Q: The target is a DUF861 domain-containing protein from Rhodospirillales, and the binder is a 63-residue minibinder.

Target sequence: MASKKLVRMSKDGPAGKGLKQGGVTTLGKVIAGNPVESAHNYFTDKSGKFMTGVWECQKGTLKLGSYPFDEFCHILAGEVHITDQRGNTEIFKKGDTFSIAKGFKGTWHMPRTVRKFYTIYLDKAA

Starting binder: GLEGLTRDEVYTAQLRAFTRESQLQNQLDAIADKPGSPKYKRLDRQFAAIKALFKAAQDKLEQ

Computed backbone of the complex, before any changes:
């Protein structure tokens, strides 16, 4: 399908109707909790390398062995505690933004449900 | 499957799986009011399968 050139993104899912639950997240190895995720992808460019959407995940902790994407995150609700290989922890709360690079190794901890807008760069064409 | 693929091929398959997962999410959202329909059930099975492929690729890349 051809990409639309202007796309509104809603934190509450398409037309505000909520997000379809997608099961336990596969973005990392679950080491605590039951982090069931939901998402809706609003825009993918013609090359398939640039994707934007909304993501929600229930509380839990993920071990990231080699994160697959370069990703921009904007936190809409909840918080995430990200610990790197040196043991340094950053906390990102509602209103905070950050990027996480392909290859990141560490921990992604969600003490309560998190919702974010994301932009993901995939360095291989679909 | 992932059998016989190089690491670069596994990573390419992982990214393609993620793109397909995203397409399936949007298709399911468009018919979320009909969760008992044959189309919804078929798409939901494909969605579960592609998520499993993504995870298998990630596990292999982390070996």
């Amino acid at each position: 399908m051809a990409s639309k050139k202007l796309v509104r993104m809603s934190k509450d899912g398409p037309a505000g109707k909520g997000l379809k639950q997608g099961g336990v997240t596969t973005l990392g190895k679950v080491i605590a909790g039951n982090p069931v995720e939901s998402a809706h992808n609003y825009f993918t460019d013609k090359s398939g390398k640039f994707m934007t959407g909304v993501w929600e995940c229930q509380k839990g902790t993920l071990k990231l062995g080699s994160y697959p994407f370069d990703e921009f995150c904007h936190i809409l609700a909840g918080e995430v505690h990200i610990t790197d290989q040196r043991g340094n922890t950053e906390i990102f709360k509602k209103g905070d933004t950050f990027s996480i690079a392909k290859g990141f190794k560490g921990t992604w901890h969600m003490p309560r449900t998190v919702r974010k807008f994301y932009t993901i760069y995939l360095d291989k064409a679909a | 499957g992932l059998e016989g693929l190089t690491r670069d091929e596994v990573y390419t398959a992982q990214l393609r799986a993620f793109t397909r997962e995203s397409q399936l999410q949007n298709q399911l959202d468009a018919i979320a009011d009909k969760p008992g329909s044959p189309k919804y059930k078929r798409l939901d099975r494909q969605f579960a399968a592609i998520k499993a492929l993504f995870k298998a690729a990630q596990d292999k890349l982390e070996q």

How does this design sit on the target?

A: All structures and binding outcomes here come from computed models of the complex, not from measurements. On binder helix 1, Y11, L15 and F18 cover a largely nonpolar patch that includes target M51, P68, F69, I120 and L122, while N26 and D29 hydrogen-bond to target H40. On helix 2, K51 forms a salt bridge with target E37, F54 lies against target T26, L27 and F69, and Q58 and E62 hydrogen-bond to the target backbone at S66 and G65, respectively.

Q: Call the best design at any point the template. What does Y to M at binder position 11 do?

A: It is predicted to weaken binding, so the template stays. The tyrosine rests against target P68 and K102 and hydrogen-bonds to the P68 backbone. Methionine has neither the ring nor the hydroxyl and only grazes target K102 and A126, which may account for the loss in this template.

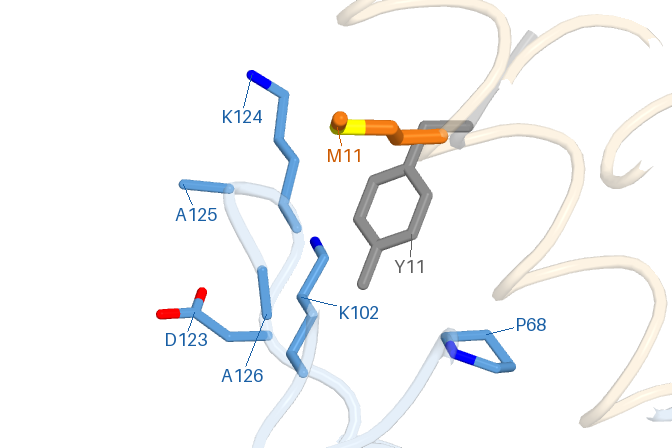
Y to M at position 11, with the old side chain gray, the new one orange and target residues, including P68 and K102, blue. In every panel, a dashed line is a polar contact in that particular model; the discussion ignores those that don't recur across predictions.

Q: What about K to Y at position 51, on helix 2?

A: The variant is a poorer predicted binder and is set aside. Tyrosine hydrogen-bonds to target E37 and the backbone of G23 and V24, but the lysine's salt bridge with E37 is gone. The charge pair seems to be worth more than the ring's added contacts.

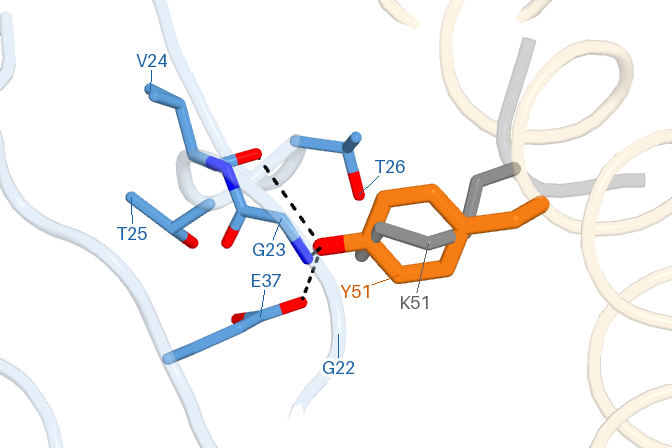
K to Y at position 51, beside target G23, V24, T26 and E37.

Q: And D to G at position 29, on helix 1?

A: This design is predicted to bind more tightly and becomes the template. Aspartate hydrogen-bonds to H40 on a target strand, whereas glycine only brushes target P14 and H40. The contacts do not explain the gain, though stripping water from a carboxylate can cost more than one hydrogen bond repays.

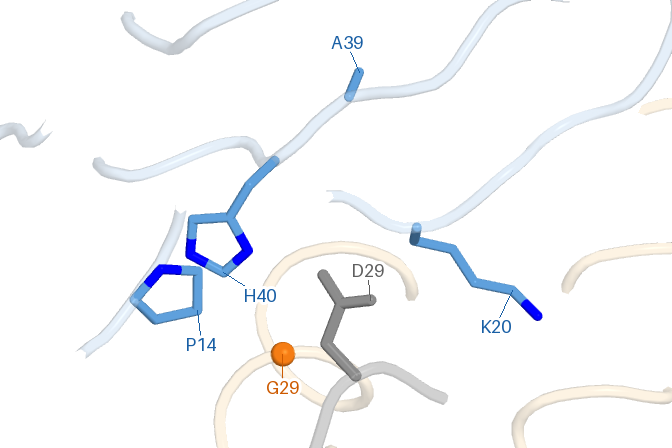
D to G at position 29, near target P14 and H40.

Q: How does F to E at position 47 fare?

A: Predicted binding is about the same, and the template keeps F47. The ring lies against target K20 and G22, while glutamate hardly reaches target G23. Binder A32 picks up a contact with K20, so the ring's contribution may be small or easily replaced.

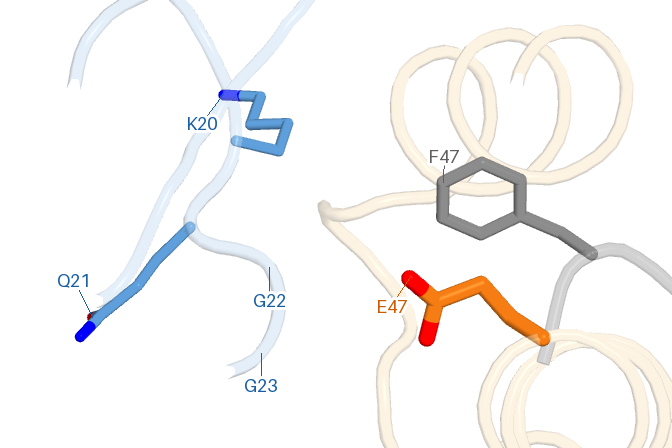
F to E at position 47, with target K20 through G23.

Q: The next step combines L to W at position 15, T to V at 19, G to K at 29 and F to D at 47. What happens?

A: The combination comes out behind in the prediction and is dropped. The binder sits differently: W15 leaves the leucine's site at target F69, L122 and K124 for A39, M51, W55 and Y118. Binder V19 meets target N41 and M51, without the threonine's hydrogen bond to the target G48 backbone, and binder K29 and D47 find no stable partner. Tryptophan may be too bulky for the original site, but no single mutation can be blamed.

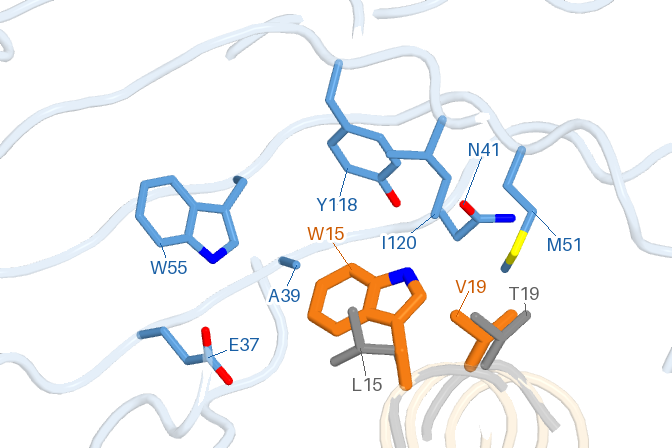
L to W at position 15 and T to V at 19, with the old binder laid onto the new pose near target N41, M51, W55 and Y118.

Q: What comes of F to L at position 54?

A: It is expected to enhance affinity, and L54 enters the template. Phenylalanine contacts target T26, L27 and F69, while the smaller leucine only skims T26. Meanwhile binder F18 trades target M51 and I120 for L27 and P68, and binder L15 trades target F69 for P68. The benefit may come from this repacking of helix 1.

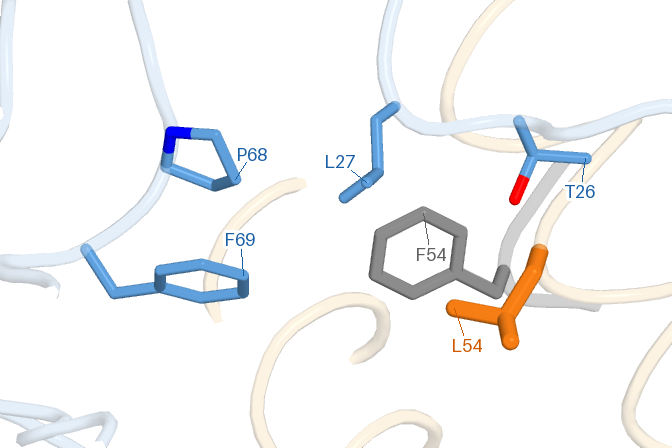
F to L at position 54, among target T26, L27, P68 and F69.

Q: And Q to K at position 23?

A: The prediction is essentially unchanged, so the template stands. Glutamine has no lasting contact with the target and lysine only just reaches target T44, which suggests a position at the fringe of the interface.

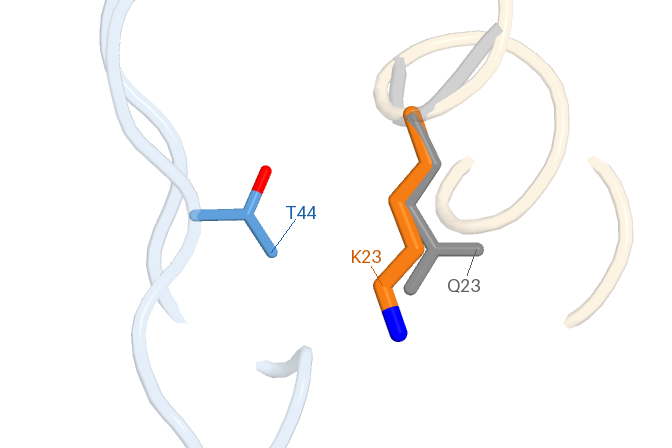
Q to K at position 23, with target T44.

Q: Suppose F to Y at position 18, Q to K at 23, L to F at 54 and Q to R at 58 come together?

A: Together they are predicted to strengthen binding, and all four pass into the template. Binder Y18 keeps target L27 and F69, gives up P68 and reaches M51 and I120. The restored F54 leans on target T26 and L27. Where Q58 simply touches target G28, R58 hydrogen-bonds to the backbone of T26 and G28 and lies along K29. Binder K23 has no stable contact. This step alone cannot divide the credit.

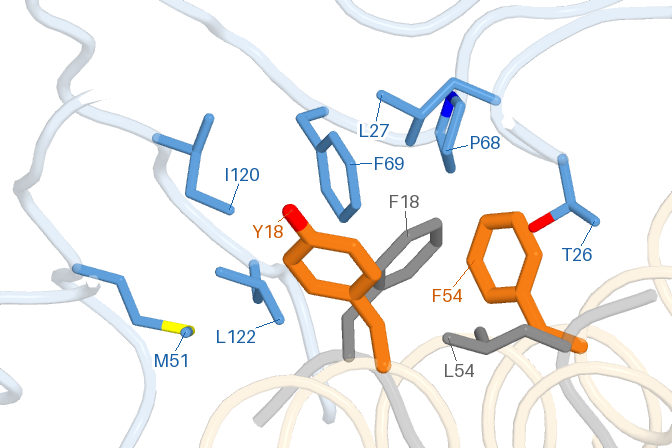
F to Y at position 18 and L to F at 54, with target T26, L27, M51, F69 and I120.

Q: What does E to Q at position 62 do, near the end of helix 2?

A: It comes out level in the prediction, and E62 stays. Glutamate hydrogen-bonds to the backbone of target G65 and S66, while glutamine merely rests against G65. Those bonds apparently add little, perhaps because water competes for them.

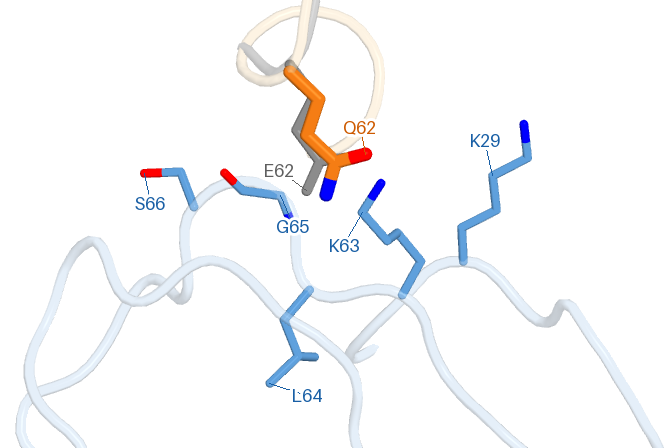
E to Q at position 62, by target G65 and S66.

Q: How does K to Y at position 51 fare in this template?

A: It is again predicted to bind more weakly, so lysine remains. K51 pairs with target E37 and here also hydrogen-bonds to the target G22 backbone. Tyrosine replaces these with hydrogen bonds to E37 and the backbone of target G23 and V24. The same result in two templates supports a preference for positive charge opposite E37.

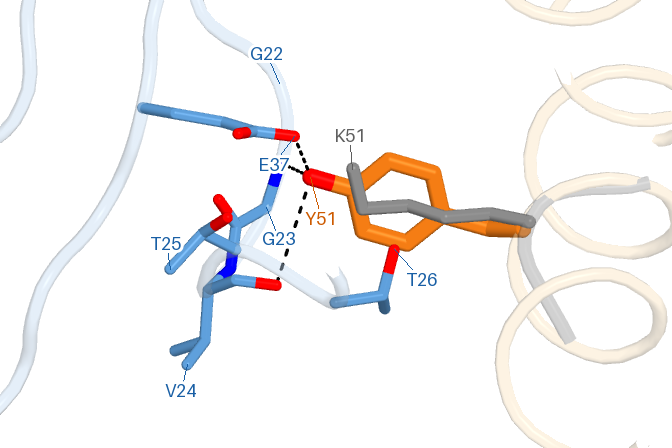
K to Y at position 51, with target G22 through T26 and E37.

Q: And L to M at position 28?

A: Expected affinity hardly moves, and the template keeps leucine. Both side chains lie against target K20, whose long aliphatic stem can plausibly accommodate either nonpolar shape.

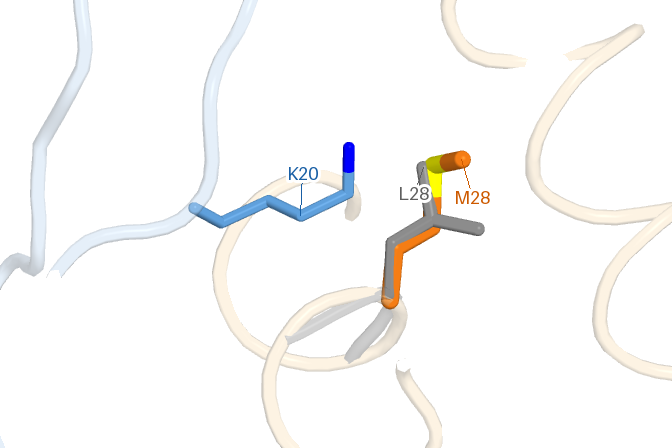
L to M at position 28, next to target K20.

Q: What about L to S at position 15, N to M at 26, R to K at 58 and D to A at 59?

A: This variant is a far poorer predicted binder and is discarded. The small, polar S15 keeps target L122 and K124 but loses F69 and D123. Binder M26 touches target M1, N41 and Y42, without the asparagine's hydrogen bonds to H40 and the N41 backbone. Binder K58 meets target L27 but lacks the arginine's backbone bonds, and A59 loses a faint contact with target K29. Several anchors probably suffer at once, though their shares cannot be separated.

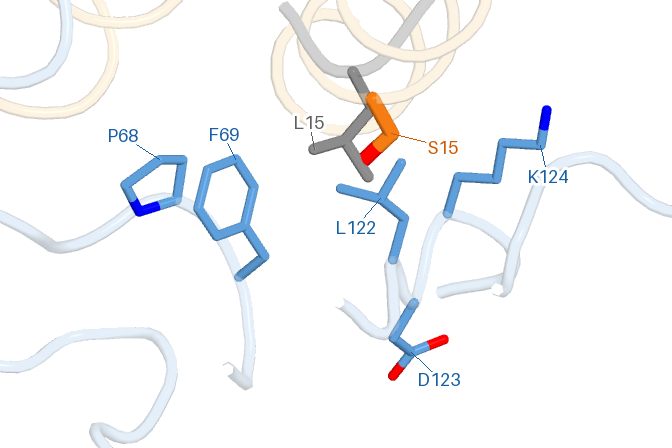
L to S at position 15, with target F69, L122, D123 and K124.

Q: And L to E at position 15, Y to S at 18, G to W at 29 and R to Q at 58?

A: The set is expected to reduce affinity sharply, and the template is retained. The binder cannot be placed reliably, so there are no new contacts to interpret. In the template, L15 and Y18 cover the nonpolar patch around target F69, which a carboxylate and a small hydroxyl would plausibly suit poorly. Added bulk at 29 and the missing arginine could also contribute.

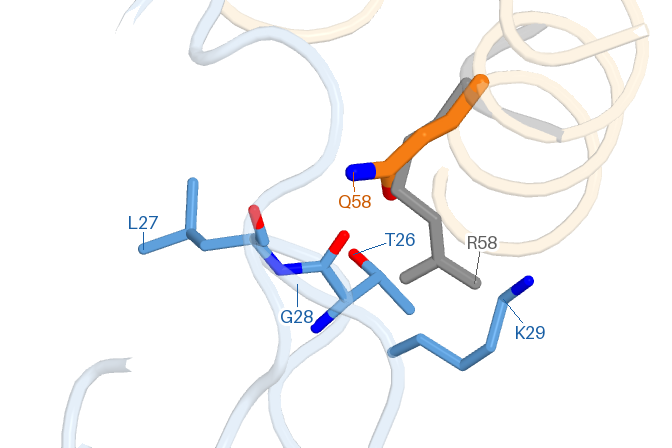
R to Q at position 58, with the variant laid onto the template's pose beside target T26 through K29.

Q: What does R to Q at position 58 do alone?

A: It comes out behind in the prediction, so R58 stays. Glutamine makes a hydrogen bond to the target S66 backbone in place of the arginine's bonds to target T26 and G28. This step isolates a contribution from arginine, whose reach and multiple hydrogen-bond donors likely suit that loop's backbone carbonyls.

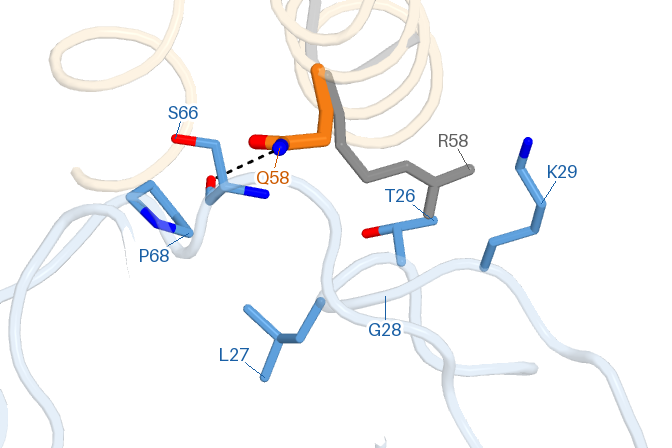
R to Q at position 58, with target T26, G28, K29 and S66.

Q: How about Y to K at position 11?

A: Predicted binding holds roughly steady, and the template keeps Y11. Lysine gives up the tyrosine's contacts with target P68 and K102 and forms no stable ones of its own. Losing those contacts therefore cannot fully explain the methionine result. The different template or lysine's ease in water may matter, but the contacts do not settle it.

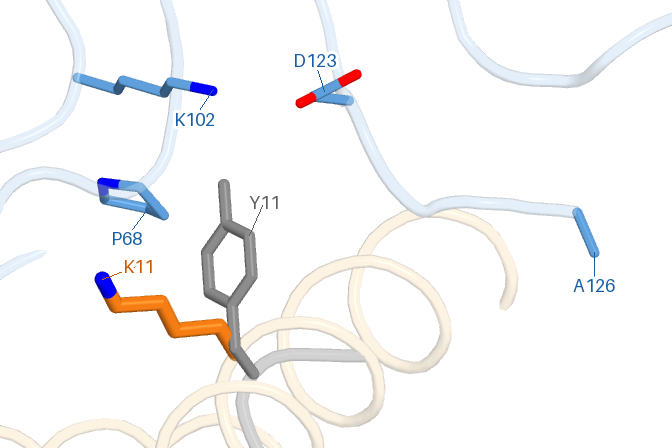
Y to K at position 11, near target P68 and K102.

Q: And E to D at position 62?

A: There is no clear change in expected affinity, and E62 is retained. The shorter aspartate still touches target G65 and hydrogen-bonds to the S66 backbone, but loses the bond to G65. As with glutamine, the position seems tolerant.

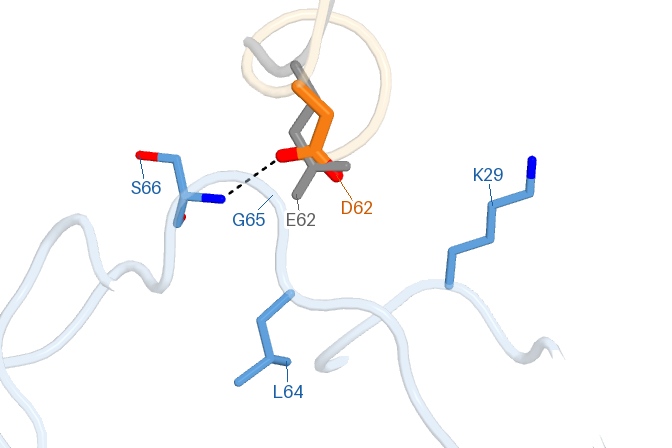
E to D at position 62, by target G65 and S66.

Q: Which design is best overall?

A: The current template, which is predicted to bind far more tightly than the start and has a confidently modelled interface. It carries F to Y at position 18, Q to K at 23, D to G at 29 and Q to R at 58, with phenylalanine back at 54.

Final binder: GLEGLTRDEVYTAQLRAYTRESKLQNQLGAIADKPGSPKYKRLDRQFAAIKALFKAARDKLEQ

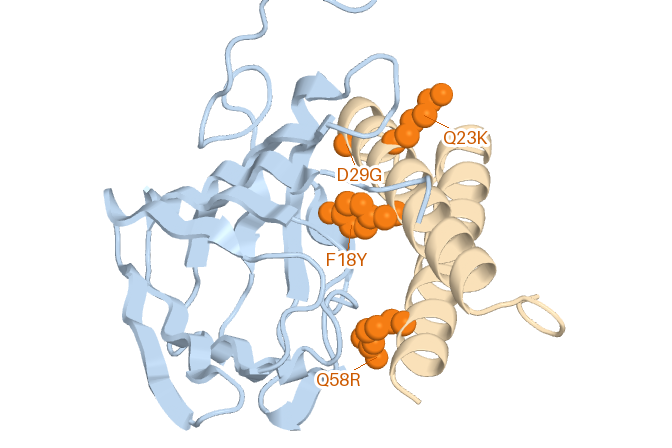
The whole final complex, with the target pale blue, the binder pale orange and side chains that differ from the start as orange spheres.

Q: What does this target want from a binder?

A: The predictions most directly favor lysine at 51 opposite target E37, arginine at 58 to hydrogen-bond to the target loop at T26 and G28, and glycine over aspartate at 29. They also favor leucine at 15 and an aromatic ring at 18 on the nonpolar patch around target F69, and asparagine at 26 against target H40 and N41, although that evidence comes from combined mutations.

Position 54 is nonpolar in the favored designs: leucine wins as a single mutation, yet the best design has phenylalanine alongside Y18. Positions 23, 28, 47 and 62 tolerate the single mutations tried, while at 11 lysine is tolerated in one template and methionine disfavored in another. The predictions argue against tyrosine at 51, glutamine at 58, and combinations that put very bulky, small polar or charged side chains on the nonpolar patch.